# Editing a nanobody against a cytosolic protein from Bacillales

Target, a cytosolic protein from Bacillales (possibly one domain of it): MYTGRNLEELSMTPLTDWNLDELSYHHFIMAQMSPYLNQQGASLHRQVIKEIENRGNQTWNSQTPNIYDHF

Starting nanobody, numbered sequentially along the chain: EVQLQESGGGLVQAGGSLRLSCAASGSISRITAMGWYRQAPGKQREVVAVILISGRTSYVDSVKGRFTISRDNAKNTVYLQMNSLKPEDTAVYYCNVARTSSTSLGEWGKGTLVTVSS

In silico complex, binder last:
Amino acid sequence: MYTGRNLEELSMTPLTDWNLDELSYHHFIMAQMSPYLNQQGASLHRQVIKEIENRGNQTWNSQTPNIYDHF
Amino acid sequence: EVQLQESGGGLVQAGGSLRLSCAASGSISRITAMGWYRQAPGKQREVVAVILISGRTSYVDSVKGRFTISRDNAKNTVYLQMNSLKPEDTAVYYCNVARTSSTSLGEWGKGTLVTVSS
């Protein structure tokens, strides 16, 4: 179950401290809201996307474990 | 350019169950979440359930304990199991996806109508 922090709380937290579930959830919500986001919201949304990309290669439909799964 | 296809809706009595399916195709790289939405007459489309890349889920309070979102990890397909249906669940149900390749969701499909009679 998703138990991550709401956006008001996260707005005071560096993006590097958001967990991947929080990044993914709020990206999903902001993508729904994208035509209605103000400039600050749109800027945060792009930063969230960039941070997800910085975290690497987890994919939605991967069937193959990454190399760390072989330990 | 993602294509979304919803199915599984229908007419059901209160207390009944339905299982919806959503298949995503097209430009589906880098999906981070998929979700179900619903739009009742005269209302805005609202989020019902979300499943994240990790497999974690979120639900609107009115469906917690009754609805379950799940996915097929081998496919870009999600399901919504709806149990203990109530007349207020009547709506057109839509799915959509979030991807890091876009700031927008995919284009909305036609949806699938769920009608719950009392």

All structures and binding effects here were computed rather than measured, and they could be mistaken.

## Step 1. Binder positions 33 and 98

The starting nanobody served as the template, the design against which edits were compared. Swapped into it together, tryptophan in place of Ala33 (CDR1) and tryptophan in place of Ala98 (CDR3) severely impaired predicted binding. Both alanines had rested against target Phe28, and Ala98 also against target His27. The variant could not be placed reliably on the target. Indole rings probably overfilled this space, although the pairing left each one's share unknown.

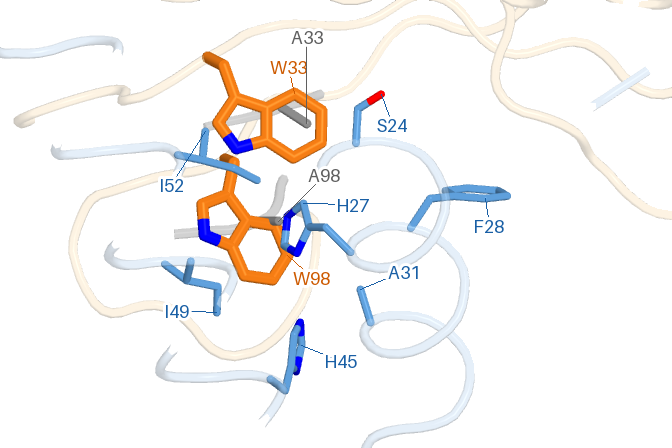
Tryptophans in place of Ala33 and Ala98 near target His27 and Phe28, with old side chains gray, new ones orange and target residues blue. In every panel, a dashed line is a polar contact in that particular model; the text follows the consensus of the predictions, so the two can differ.

## Step 2. Binder positions 33 and 52

When lysine in place of Ala33 and methionine in place of Leu52 (CDR2) were applied, predicted binding weakened greatly. Leu52 had nestled among target Tyr2, Asp21, Ser24 and Tyr25, and no dependable model of the new complex emerged. A long, charged lysine may have been hard to fit against target Phe28, but the methionine could also have contributed.

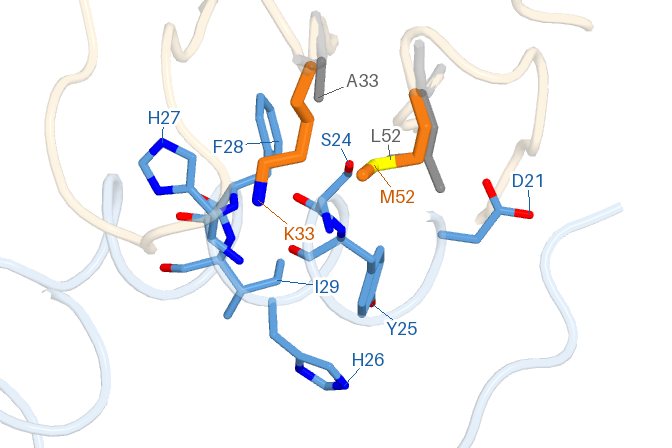
Lysine in place of Ala33 and methionine in place of Leu52, laid onto the template's pose near target Asp21, Tyr25 and Phe28.

## Step 3. Binder position 56

The variant with glutamine in place of Arg56 (CDR2) was predicted to bind about as well as the template. Glutamine gave up the salt bridge to target Asp21, but still lay against target Met1, Tyr2 and Asp21. Both it and binder Thr57 formed new hydrogen bonds to the Met1 backbone, which perhaps offset the loss. The template was kept.

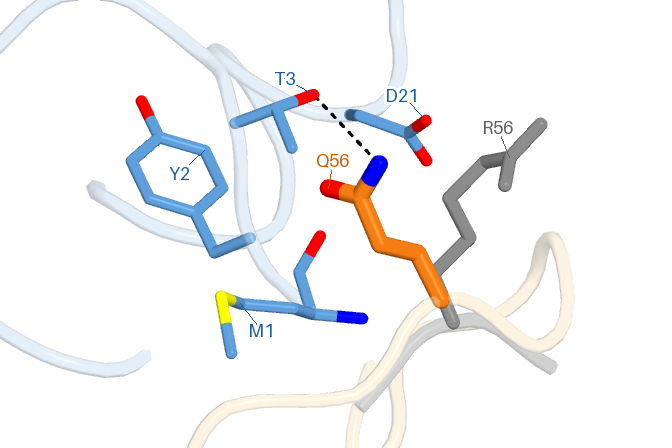
Glutamine in place of Arg56, beside target Met1, Tyr2 and Asp21.

## Step 4. Binder position 52

Scoring placed the variant with glutamine in place of Leu52 below the template in predicted binding. Its position on the target was uncertain, so no new contacts could be trusted. Leucine had offered a branched, nonpolar surface to target Tyr2 and Tyr25, and a polar amide presumably suited those rings less well.

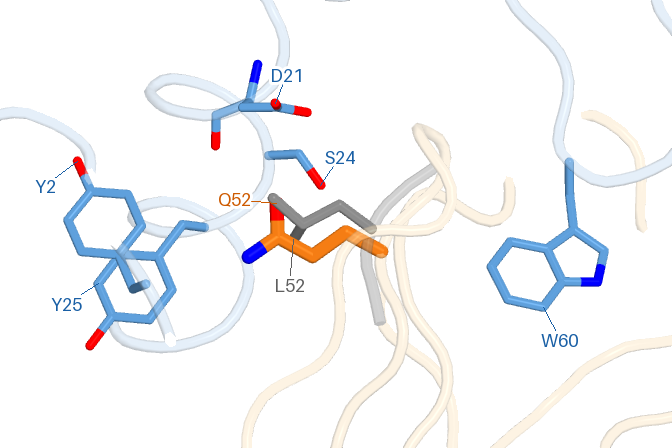
Glutamine in place of Leu52, among target Tyr2, Asp21, Ser24 and Tyr25.

## Step 5. Binder position 33

With tyrosine in place of Ala33, the binder was expected to bind far less tightly. No reliable complex was obtained, and this time the edit stood alone. Together with steps 1 and 2, the result suggested that the space beside target Phe28 held a methyl group comfortably but left little room for a large side chain.

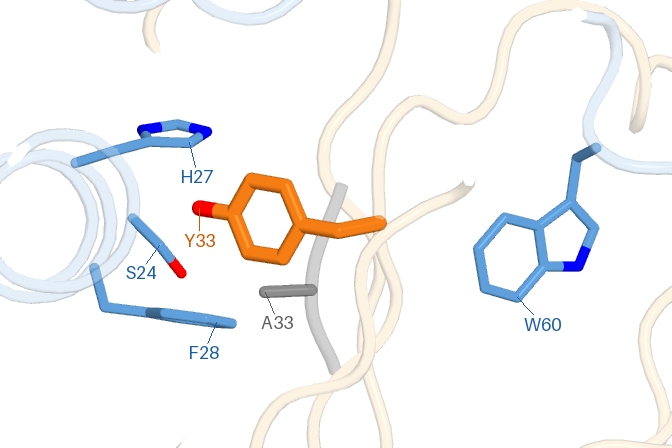
Tyrosine in place of Ala33, near target Ser24, His27 and Phe28.

## Step 6. Binder position 53

Versus the template, the variant with alanine in place of Ile53 (CDR2) was predicted to be the stronger binder. Isoleucine had touched target Gln58, Thr59 and Trp60, whereas alanine reached only Trp60. Lost contacts did not themselves explain a gain, but the branched side chain may have crowded this target loop. The Ala53 variant became the template.

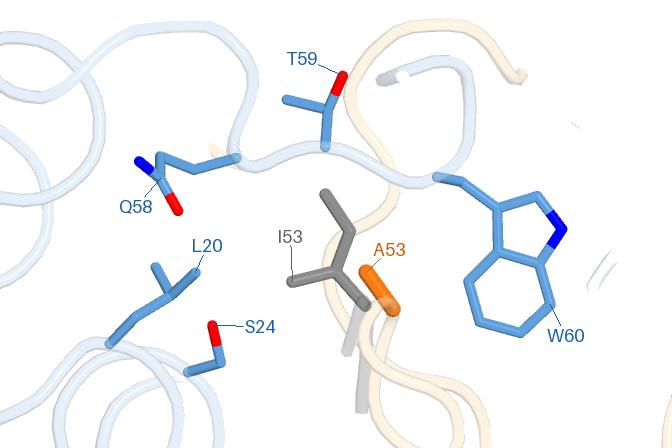
Alanine in place of Ile53, beside target Gln58, Thr59 and Trp60.

## Step 7. Binder position 31

Swapped into the template, asparagine in place of Ile31 (CDR1) sharply reduced predicted binding. Isoleucine had lain against target Trp60, and the variant found no convincing position on the target. Asparagine is fairly close in size but polar, so it probably made a poor partner for the indole ring.

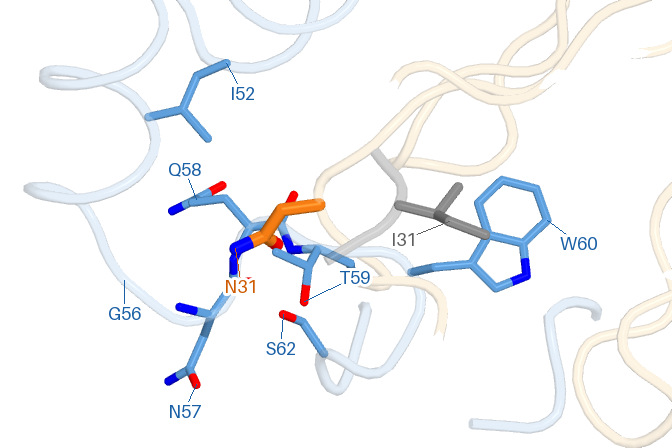
Asparagine in place of Ile31, laid onto the template's pose near target Thr59 and Trp60.

## Step 8. Binder positions 52 and 54

When tyrosine in place of Leu52 and aspartate in place of Ser54 (CDR2) were applied, the modelled association became much weaker. Ser54 had been hydrogen-bonded to target Asp21, and the new arrangement could not be established. A carboxylate there might have repelled Asp21, while tyrosine might have been too bulky for the leucine's niche. Either could have accounted for the loss.

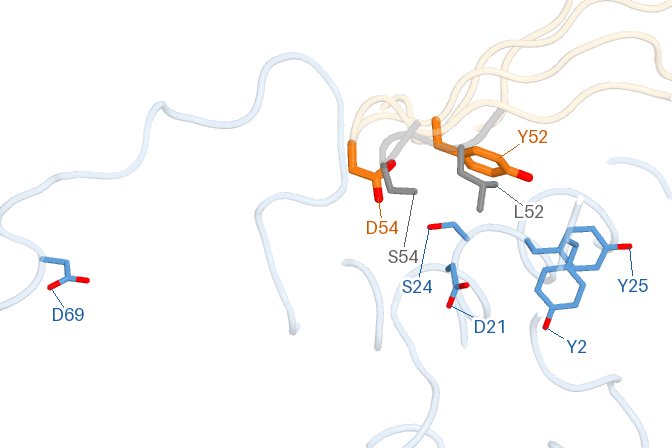
Tyrosine in place of Leu52 and aspartate in place of Ser54, near target Tyr2, Asp21 and Tyr25.

## Step 9. Binder positions 32 and 96

The variant with valine in place of Thr32 (CDR1) and arginine in place of Asn96 (CDR3) was predicted to bind more avidly than the template. Both original residues had only grazed the target. Valine, shaped like threonine but nonpolar, settled against target Ser24 and Thr59. Arginine was long enough to lie along target Phe28 and Gln32 and to hydrogen-bond with Gln32.

Nearby, binder Val47 and Val50 gained contact with target Ile29 and Tyr25, respectively, while the salt bridge from binder Arg30 to target Glu53 was lost. Closer packing along the target helix probably outweighed that loss, though this step could not divide the credit. Both edits entered the template.

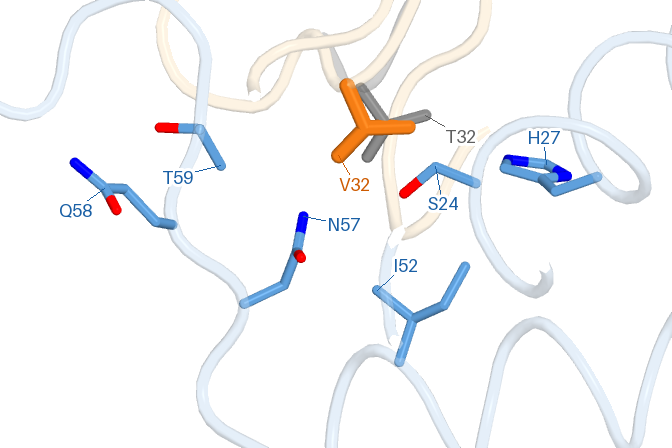
Valine in place of Thr32, near target Ser24, His27 and Thr59.

## Step 10. Binder position 99

Scoring placed the variant with serine in place of Arg99 (CDR3) above the template in predicted binding. The hydrogen bond to target His27 survived because it came from the binder's backbone. Elsewhere, binder Arg71 gained a hydrogen bond to the backbone of target Trp60, and binder Thr100 regained contact with target Glu53. Removing a long, positive side chain may have let the loops settle, although the local contacts showed no cause. Ser99 was carried forward.

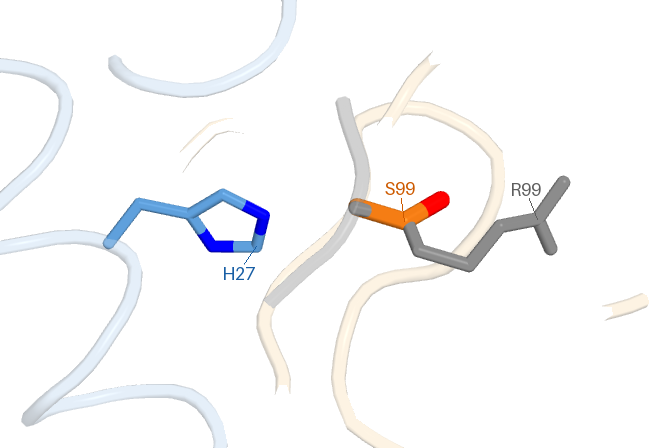
Serine in place of Arg99, beside target His27.

## Step 11. Binder position 96

With asparagine in place of Arg96, a reversal of one edit from step 9, the binder was expected to bind less tightly. The shorter side chain scarcely reached target Phe28 and made no hydrogen bond to target Gln32. Binder Val97 and Trp108 also lost their hold on Gln32, and new packing by binder Leu105 apparently did not compensate. This step isolated a contribution from Arg96, which stayed in the template.

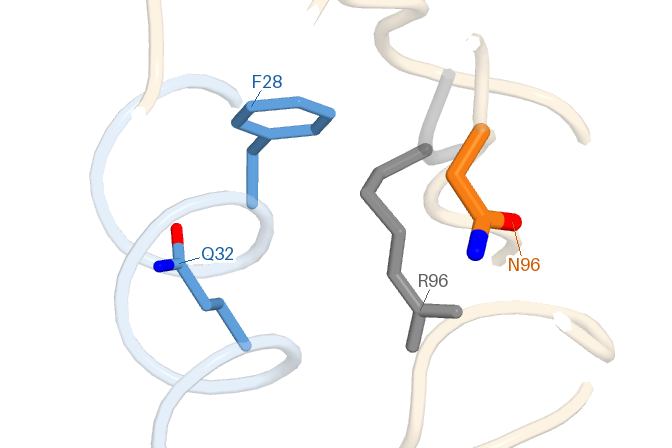
Asparagine in place of Arg96, near target Phe28 and Gln32.

## Step 12. Binder positions 31 and 100

Versus the template, the variant with valine in place of Ile31 and tyrosine in place of Thr100 (CDR3) was computed to be the weaker binder. Valine kept the packing and the backbone hydrogen bond with target Trp60, and tyrosine met target Ile52 and Glu53 as threonine had. The contacts therefore did not explain the decline or assign it to either edit.

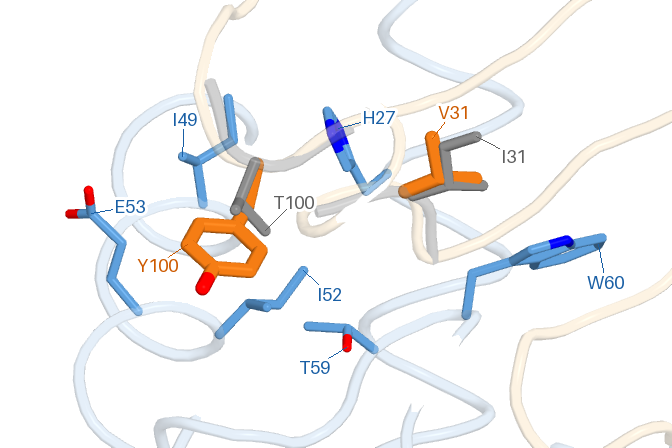
Valine in place of Ile31 and tyrosine in place of Thr100, near target Ile52, Glu53 and Trp60.

## Step 13. Binder position 31

Swapped into the template, phenylalanine in place of Ile31 greatly impaired predicted binding. Isoleucine had held target Trp60 through both side chain and backbone, but the variant yielded no trustworthy complex. Since polar asparagine had also fared badly, the site seemed to need a particular shape as well as nonpolar character.

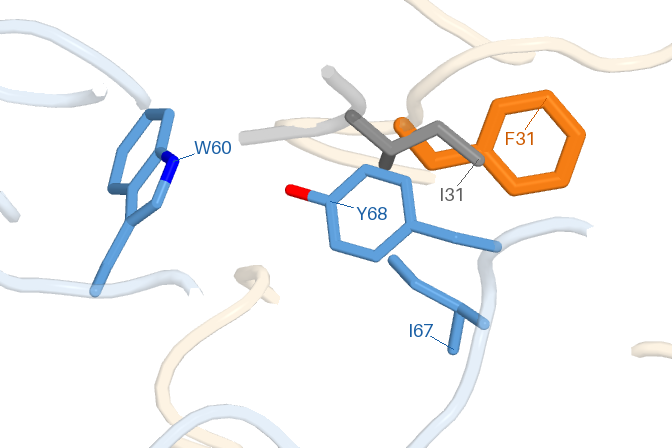
Phenylalanine in place of Ile31, near target Trp60, Ile67 and Tyr68.

## Step 14. Binder position 35

When arginine in place of Gly35 (CDR1) was applied, predicted binding fell steeply. Glycine had made only glancing contact with target Phe28, and the variant's placement was unreliable. That light contact did not necessarily mean spare room: a long, charged side chain probably collided with Phe28 or the binder residues around it.

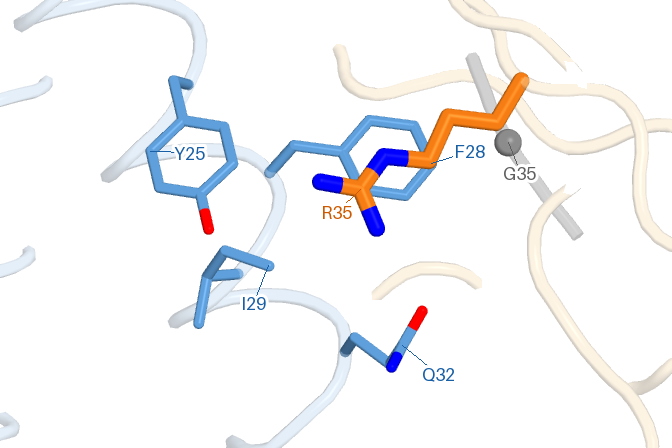
Arginine in place of Gly35, near target Tyr25, Phe28 and Gln32.

## Step 15. Binder positions 31 and 56

The variant with valine in place of Ile31 and tyrosine in place of Arg56 was predicted to bind far less avidly than the template. Valine still touched target Trp60 but lost the backbone hydrogen bond. Tyrosine hydrogen-bonded to target Thr3, giving up arginine's packing on target Met1 and Tyr2 and its salt bridge to target Asp21. Binder Thr57 also lost its backbone pairing with Tyr2, though new bonds formed nearby.

Because glutamine had been tolerated at position 56, the salt bridge alone seemed an unlikely cause. Disturbed backbone pairing in both regions was more plausible.

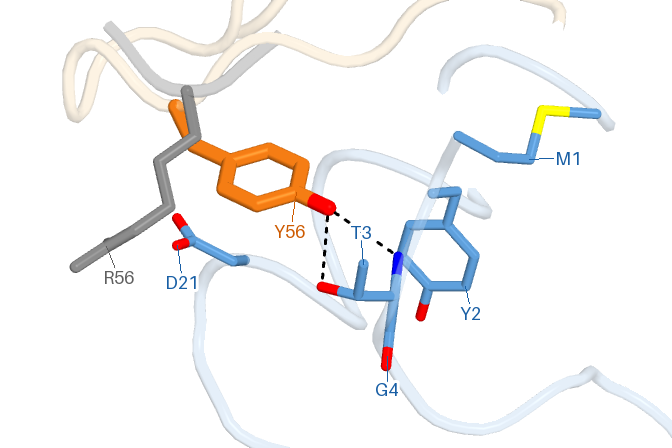
Tyrosine in place of Arg56, near target Met1, Tyr2, Thr3 and Asp21.

## Step 16. Binder position 99

Scoring put the variant with aspartate in place of Ser99 level with the template in predicted binding. The backbone hydrogen bond to target His27 again persisted, and binder Leu105 picked up contact with target Ala31. The position appeared to accept a short side chain whether neutral or acidic. Serine was retained.

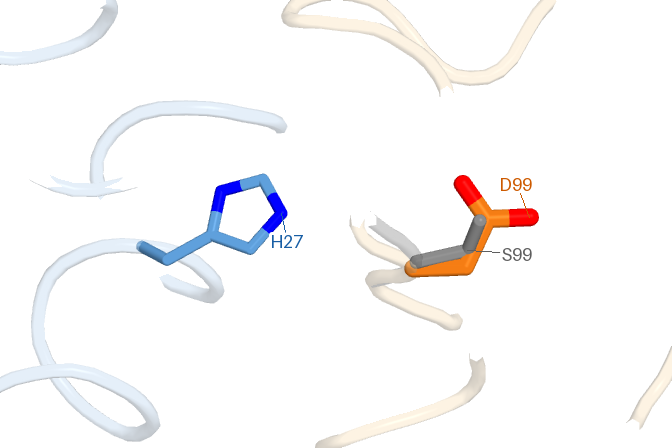
Aspartate in place of Ser99, beside target His27.

## Step 17. Binder positions 31 and 35

With glutamate in place of Ile31 and valine in place of Gly35, the binder was expected to bind much less tightly. No credible complex was modelled. Glutamate would have set a charge against target Trp60, and valine would have added bulk beside target Phe28. Both explanations agreed with earlier steps, but they could not be separated.

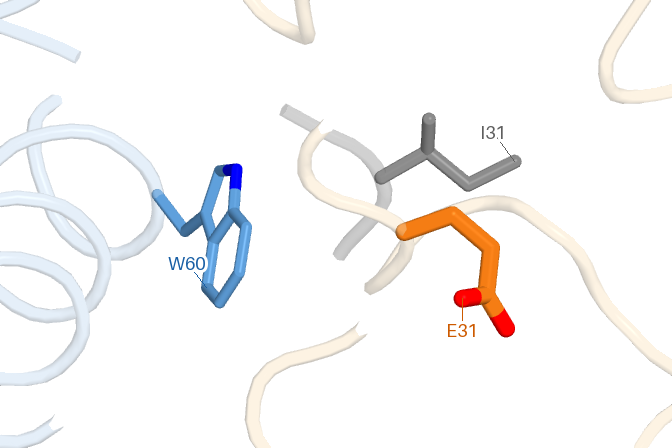
Glutamate in place of Ile31, beside target Trp60.

## Step 18. Binder position 104

Versus the template, the variant with tryptophan in place of Ser104 (CDR3) was expected to be about as good a binder. Serine's hydrogen bond to target Ser34 gave way to packing across target Ala31, Gln32, Ser34 and Pro35. There appeared to be room for the ring, but its broader contact seemed only to repay the lost bond. The template was unchanged.

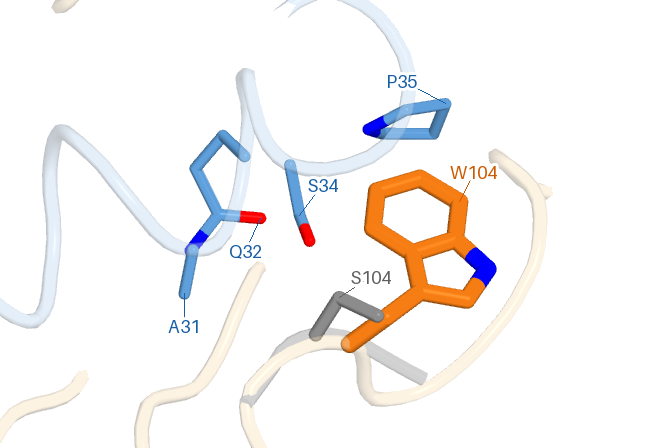
Tryptophan in place of Ser104, near target Ala31, Gln32, Ser34 and Pro35.

## The resulting design

The best design carried valine in place of Thr32, alanine in place of Ile53, arginine in place of Asn96 and serine in place of Arg99. Its interface was modelled with confidence, and it was predicted to bind far better than the starting nanobody.

Final sequence: EVQLQESGGGLVQAGGSLRLSCAASGSISRIVAMGWYRQAPGKQREVVAVILASGRTSYVDSVKGRFTISRDNAKNTVYLQMNSLKPEDTAVYYCRVASTSSTSLGEWGKGTLVTVSS

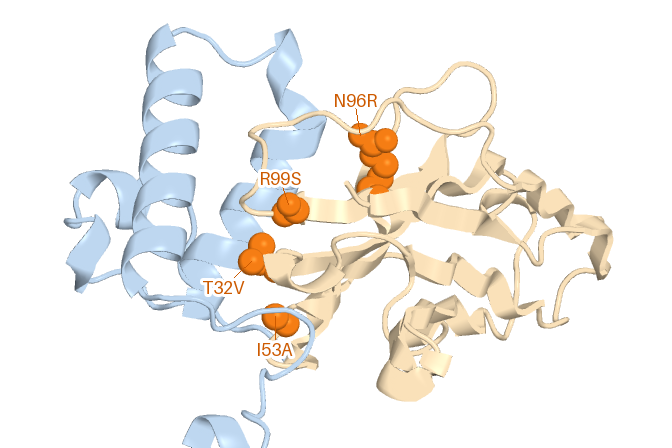
The final complex, with the target pale blue, the binder pale orange and the side chains that differ from the start shown as orange spheres.

## What the predictions favored

Along the target helix bearing Phe28, the predictions favored small binder residues up close (Ala33, Gly35 and, less directly tested, Ala98), with the long Arg96 reaching across to target Gln32. Nonpolar Val32 met target Ser24, although its benefit was never isolated. At target Trp60, they favored the branched, aliphatic Ile31 alongside a small Ala53.

Near target Tyr2, Asp21 and Tyr25, the preferred arrangement was binder Leu52 for packing, Ser54 for hydrogen bonding, and arginine or glutamine at position 56, with Thr57 paired to the target backbone. Binder position 99 held target His27 through its backbone and did best with a short side chain, while position 104 accepted either serine or tryptophan.

The predictions argued against large side chains at binder positions 33 and 35, polar or aromatic replacements for Ile31, and a polar replacement for Leu52. Overall, they favored a close fit around target Phe28 and Trp60 over added bulk.